Biochemist: An arginine sits midway along a mostly helical patch on our target, an EthD family reductase from Actinomycetota, and the binder is an antibody Fv.

The target sequence is: MDSFKAISCWSAPRPGEVEEFERHYWEVHVPLAAAIPGTVSLTLTRTDEGLEGAPPSYYRVAETVFESREALAAAMRTPQWAALRADAAVMHERFGVTLANGLGTPRPVELSAGG

The starting design is: VH: EVQLVQSGAEVKKPGASVKVSCKASGYTFTSYIMYWVRQAPGQGLEWIGEILPQFDSKNFNEKFKSRATLTVDTSTSTAYLELSSLRSEDTAVYYCARDIVMDYWGQGTLVTVSS VL: DIQMTQSPSSLSASVGDRVTITCKASQNVKIFLAWFQQKPGKAPKGLIRSASTLESGVPSRFSGSGSGTDFTLTISSLQPEDFATYYCQQYNSTPLTFGQGTKVEIK

Computed backbone of the complex, before any changes:
């Protein structure tokens, strides 16, 4: 199975804007992301803390899985993708957030048996 | 700031091939789909195809699929359309345009096919 | 394929007139419709995306409306620089298709 994953990491909104950011994210951005053709799964995480007492490096993380690299490419050619990109720009302008992306092939790892 | 600069006019005989270039500047070339559209003299606009540079991922109007080749050179931020087996009805201005909404257009390349 | 039919094919108007151009899609294209302006010898220029969102730098006298199959471009007060041919284009599905154009001429 040659699935392909896109990882999108948003920085935190300005202090005092978290609730308004979350409203926009769930009411506008997430529905656009969920409408992308060919999406196998979409998982959203809000990081509220960092490891070992550190501040978290990201605020909102999205993981989107496609069947293949070609499926992601096809999704990127849709009007739904264009609409999602446009809203990402709105989020940047409105909330001062920045977006970092990475694409790759997930590789499952067999876990050691617990006792 | 965003600019798409196309190669100069071409005169070709029926049966020949033509290759039109579109050099992009002012944005991240690999992040946007490049579209190719043509306009015959006194006529409307006709979509030829598209290429997503990051993935070398292409889609074509079926009318052109057997004769059109779309390529990119990411090192020079240049997209190319090659059209083979030219006919007189292929006489047109050929445009490149950025993104599915075609927010930026090249200046056009006149290709004249005459015997 | 989705056919895009514009009305009228041409019109004559005076500076200051309100101009309305319609575009009808043969199938539902949701809001994925763009409008373009083209002057003779020039490449098309984007005016509106997503049926009603003005492109950057486009004067506010231009507006778009509609969804589904019926769309309208309105110029609220025609200016001398607005005499051009206007095209609609659907981008809901491939092949991407354009209307045949509407030529706006000075009366």

What surrounds that arginine?

Structural biologist: It is R77, numbering sequentially along each chain. Target R69, L72, A73 and M76 precede it, and P79, Q80, A83 and R85 follow. The structures and binding effects here are all computational predictions, with no experimental measurement behind them. I label antibody residues heavy or light; the rest belong to the target.

Biochemist: The first round pairs heavy F55V with light Y91I. What happens?

Structural biologist: Predicted binding is much weaker. Heavy F55 originally rests against R69, L72, A73 and M76, and light Y91 against P79. With both rings replaced by smaller branched groups, no reliable pose emerges, and either loss could be responsible.

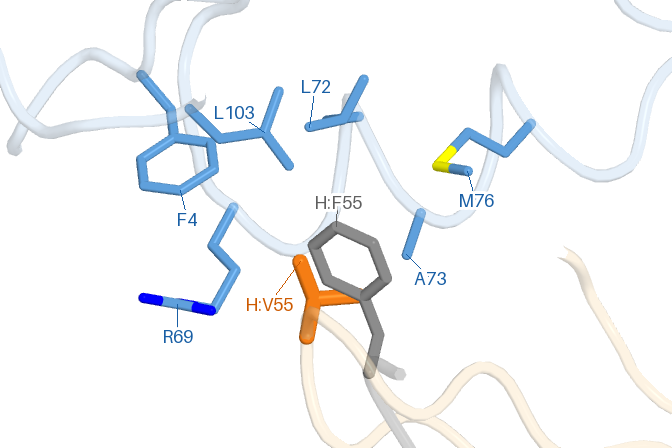
Heavy F55V near target R69, L72, A73 and M76, with the old side chain gray, the new one orange and target residues blue. Dashes in these pictures mark polar contacts in a single prediction; the text follows the consensus of the predictions, so the two can differ.

Biochemist: What about heavy Y32K with heavy S57L?

Structural biologist: The pair is predicted to be strongly deleterious. Heavy Y32 lies against R85, where lysine might be repelled, and heavy S57 makes a hydrogen bond to R77 that leucine's side chain cannot. The variant's placement is too uncertain to test either idea.

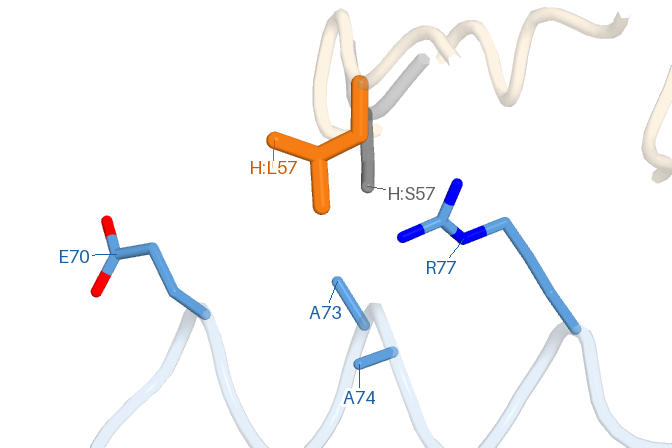
Heavy S57L near target A73 and R77.

Biochemist: And heavy Q54E with heavy N59T?

Structural biologist: Predicted binding is sharply reduced, with no dependable pose. Heavy Q54 only grazes R69, M76 and L103, and heavy N59 grazes R77, so the contacts don't explain this.

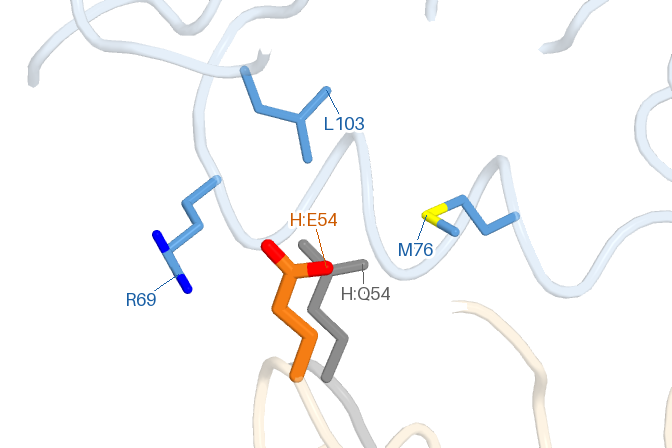
Heavy Q54E near target R69, M76 and L103.

Biochemist: How does heavy S57N fare?

Structural biologist: It is predicted to impair binding. Asparagine keeps serine's hydrogen bond to R77 and adds contact with A73. Perhaps the larger side chain fits that space less comfortably.

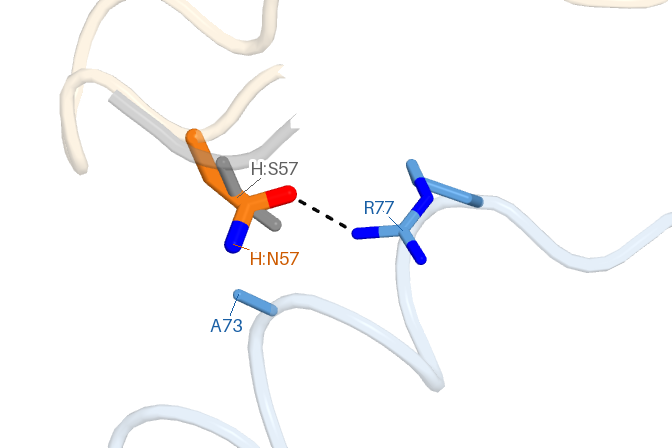
Heavy S57N beside target A73 and R77.

Biochemist: Heavy I33E together with heavy E50W?

Structural biologist: Predicted binding is far weaker. Both original residues touch R77, and heavy E50 forms a salt bridge with it. Relocating the acid and putting a bulky ring in its place may disrupt that arrangement, but the variant has no trustworthy pose.

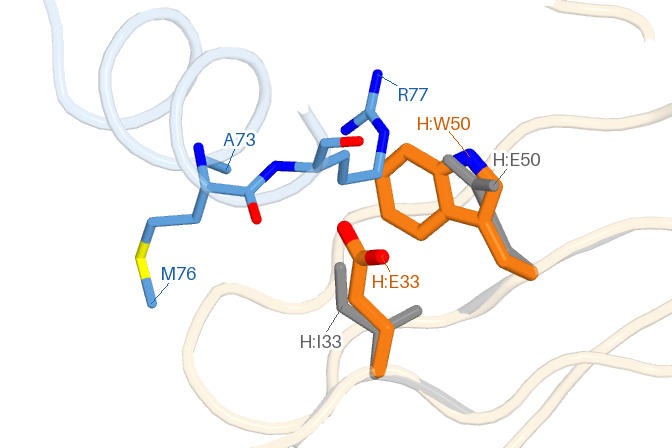
Heavy I33E and E50W laid onto the earlier design's pose, near target M76 and R77.

Biochemist: What do heavy F55I and light F32L do?

Structural biologist: Together they are predicted to impair binding severely. Heavy F55 covers the patch around M76 and light F32 touches P79. The substitutions stay hydrophobic but give up flat rings, and the complex cannot be placed with confidence.

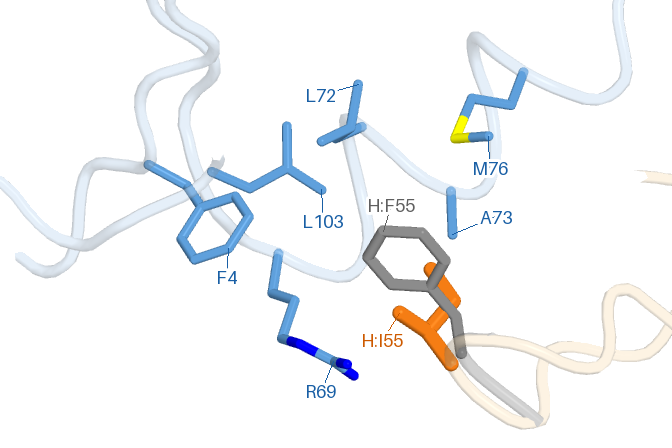
Heavy F55I laid onto the earlier design's pose, near target L72, A73 and M76.

Biochemist: And heavy I100F?

Structural biologist: That is predicted to be deleterious. Isoleucine contacts P79, while phenylalanine reaches both P79 and A82. The added contact doesn't account for the decline, though the ring may be too bulky here.

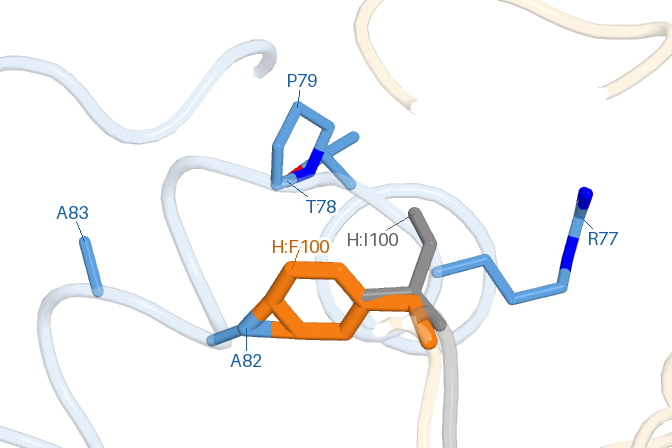
Heavy I100F beside target P79 and A82.

Biochemist: What comes of light K30E with light N92D?

Structural biologist: Predicted binding is greatly reduced, and no clear pose remains. Light K30 only brushes Q80, and light N92 brushes P79. The added negative charge could matter, but such faint contacts offer little explanation.

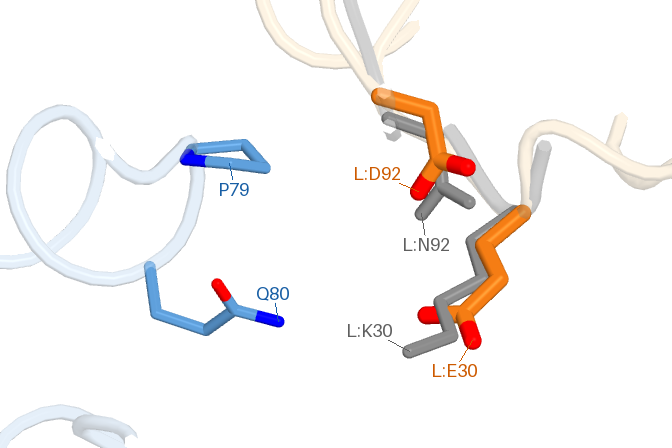
Light K30E and N92D near target P79 and Q80.

Biochemist: How about heavy F55D with light F32E?

Structural biologist: They are predicted to be highly deleterious. Acids replace the rings facing L72, A73 and M76 on one side and P79 on the other. Burying charge against those nonpolar surfaces is probably costly, though there is no reliable structure to inspect.

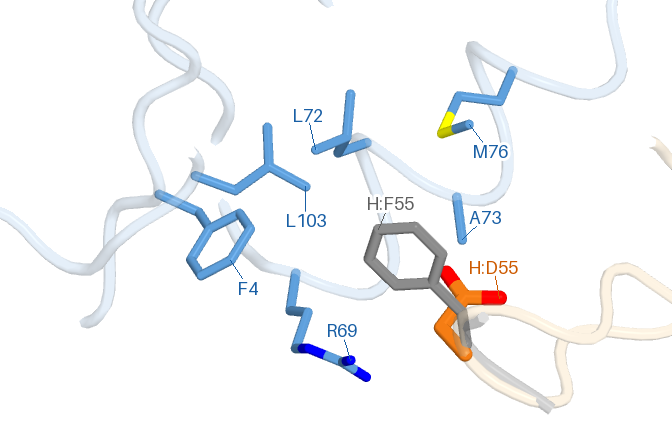
Heavy F55D laid onto the earlier design's pose, near target R69, L72 and M76.

Biochemist: And light F32L by itself?

Structural biologist: Predicted binding is much weaker, again without a convincing pose. Proline often stacks well on aromatic rings, so leucine may be a poor partner for P79. This substitution alone could explain the earlier result with heavy F55I. The starting sequence is still the best design so far.

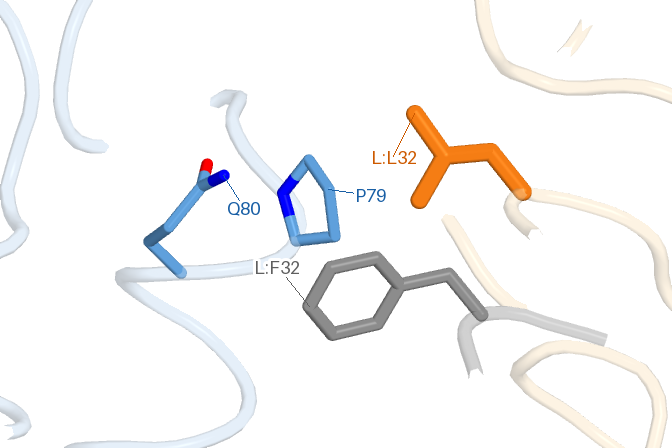
Light F32L beside target P79 and Q80.

Biochemist: What happens with heavy S57A and light F32W?

Structural biologist: Predicted binding is improved, making this the best design so far. Light W32 extends the contact with P79 to Q80 and A83. Heavy A57 gives up the hydrogen bond and just skims A73 and R77, while heavy D99 gains a salt bridge to R85. The broader ring is a plausible reason, but the substitutions aren't tested separately.

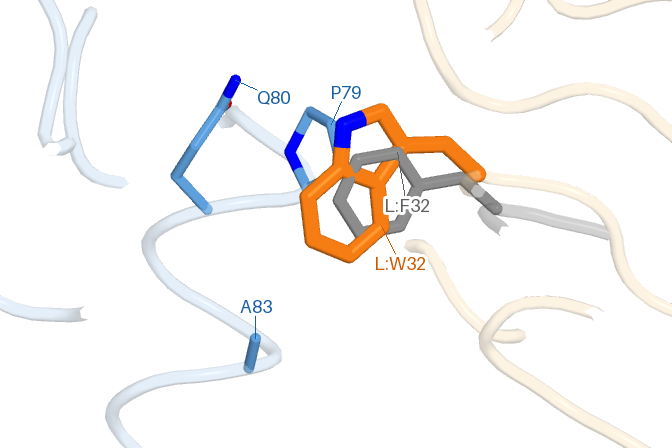
Light F32W beside target P79, Q80 and A83.

Biochemist: On that background, heavy T30S with heavy Y32W?

Structural biologist: The combination is predicted to be beneficial, and both carry forward. Heavy position 30 makes no stable contact either way. Heavy W32 lies against R85 as tyrosine does, perhaps offering the arginine more aromatic surface. The heavy D99 salt bridge disappears, so the contacts don't clearly explain the gain.

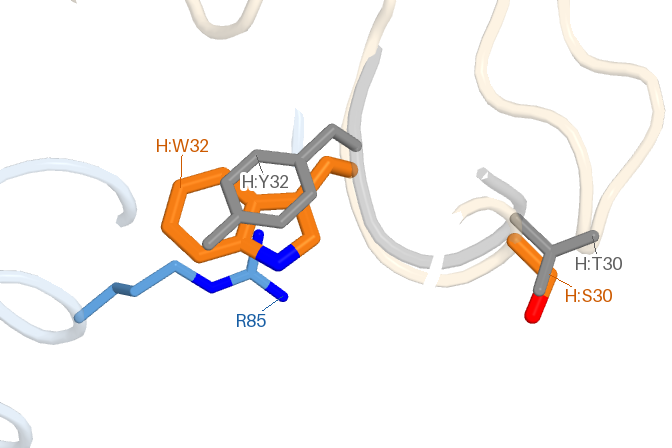
Heavy Y32W and T30S, with target R85.

Biochemist: What does heavy I33T do?

Structural biologist: Predicted binding is stronger, and this becomes the best design so far. Threonine keeps isoleucine's contact with R77, while heavy L52 now also reaches R77 and heavy I100 reaches T78. A smaller, more polar residue may let its neighbours settle closer around the arginine.

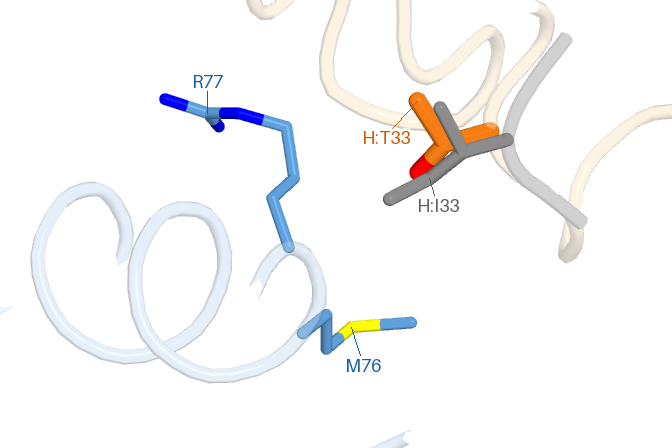
Heavy I33T beside target M76 and R77.

Biochemist: And heavy W32Y with light K30N?

Structural biologist: Predicted binding is essentially unchanged, so neither is kept. Tyrosine also rests on R85, the heavy D99 salt bridge returns, and light position 30 has no lasting contact before or after. Either ring seems acceptable, which makes me wary of crediting heavy W32 for the earlier gain.

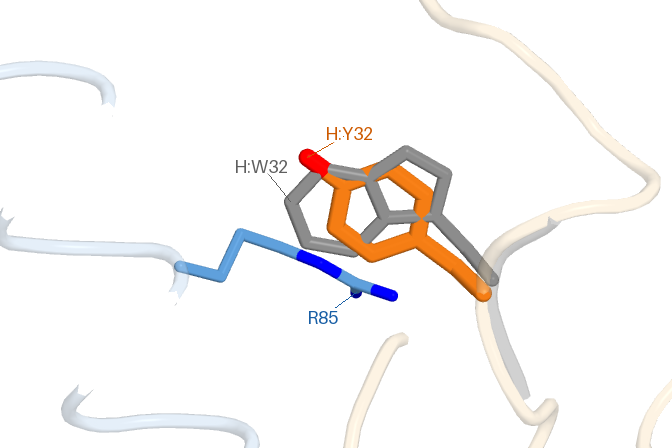
Heavy W32Y beside target R85.

Biochemist: How do heavy S31W and light Y91D fare?

Structural biologist: They are predicted to impair binding greatly, leaving the pose unresolved. Heavy S31 hydrogen-bonds to R85 through the backbone, which a large side chain might displace. Aspartate at light 91 replaces a ring against P79 with a charge. Either could be the cause.

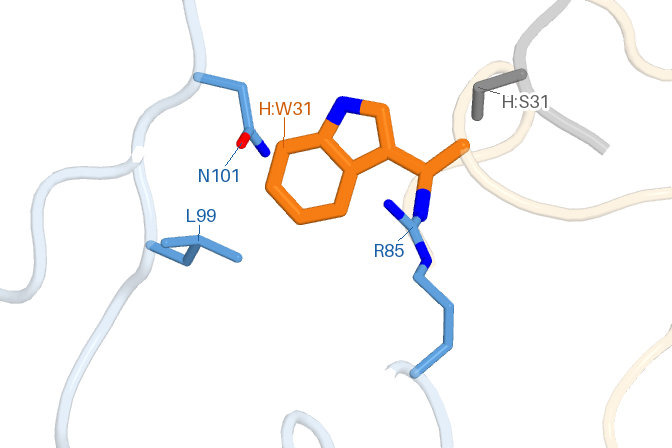
Heavy S31W near target R85, L99 and N101.

Biochemist: What about heavy F55Y with light W32Y?

Structural biologist: Predicted binding is far weaker. Heavy Y55 keeps R69, A73 and M76 but loses L72, and light Y32 keeps P79 but loses Q80 and A83. The hydroxyl may suit the nonpolar patch poorly, or the smaller light-chain ring may cover too little.

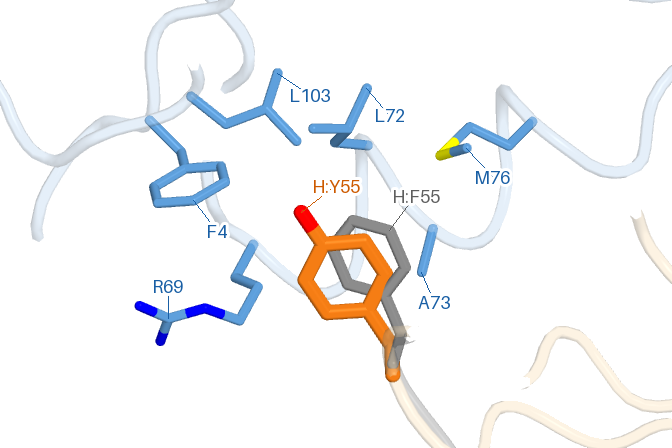
Heavy F55Y near target R69, L72, A73 and M76.

Biochemist: And heavy E50Q?

Structural biologist: It is predicted to be strongly deleterious. Glutamine loses the salt bridge to R77 and makes no stable target contact. The antibody shifts, and heavy T33 leaves R77 too. Since the two side chains are similar in size, the charge probably anchors the pose.

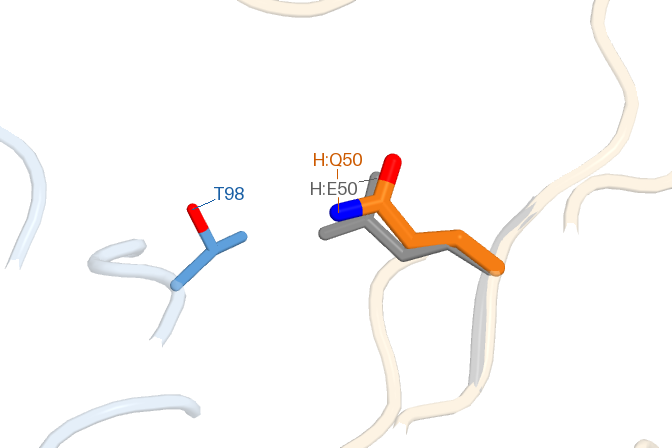
Heavy E50Q, with the old binder laid onto the new pose and target T98 drawn.

Biochemist: What does heavy F55P do?

Structural biologist: Predicted binding is drastically reduced. Proline retains only A73, losing phenylalanine's contacts with R69, L72 and M76. It seems too small to cover that surface, and it may also distort the loop.

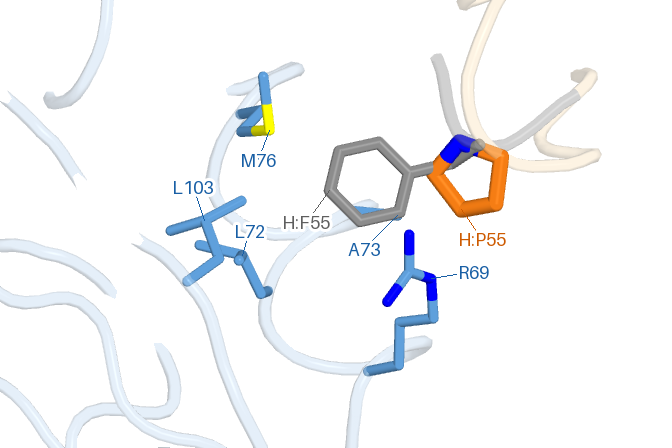
Heavy F55P near target R69, L72, A73 and M76.

Biochemist: Which design is best overall?

Structural biologist: The one with heavy T30S, Y32W, I33T and S57A plus light F32W. Its predicted binding is much stronger than the starting design's, and its interface is modelled with confidence.

Its sequence is: VH: EVQLVQSGAEVKKPGASVKVSCKASGYTFSSWTMYWVRQAPGQGLEWIGEILPQFDAKNFNEKFKSRATLTVDTSTSTAYLELSSLRSEDTAVYYCARDIVMDYWGQGTLVTVSS VL: DIQMTQSPSSLSASVGDRVTITCKASQNVKIWLAWFQQKPGKAPKGLIRSASTLESGVPSRFSGSGSGTDFTLTISSLQPEDFATYYCQQYNSTPLTFGQGTKVEIK

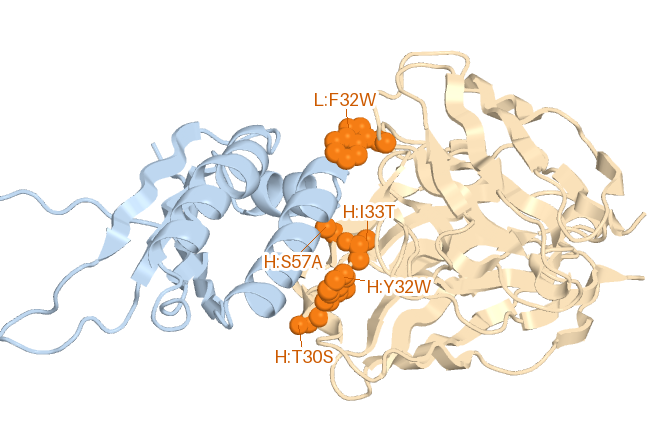
The final complex, with the target pale blue, the binder pale orange and side chains that differ from the start as orange spheres.

Biochemist: So what does this target want from a binder?

Structural biologist: The predictions favor an acid at heavy 50 pairing with R77, with threonine at heavy 33 and leucine at heavy 52 alongside. They favor phenylalanine at heavy 55 over R69, L72, A73 and M76. Around P79 they favor aromatics, with tryptophan at light 32 and tyrosine at light 91, although the evidence for those exact choices comes from paired substitutions. R85 accepts either tryptophan or tyrosine at heavy 32, and backbone hydrogen bonds link heavy S31 to R85 and heavy Q54 to R69.

They argue against neutralizing heavy E50, shrinking the rings at heavy 55 and light 32, or adding bulk at heavy 57 and heavy 100. Every pair that introduces an acid also does badly, so an arginine-bearing site is no invitation to add negative charge freely.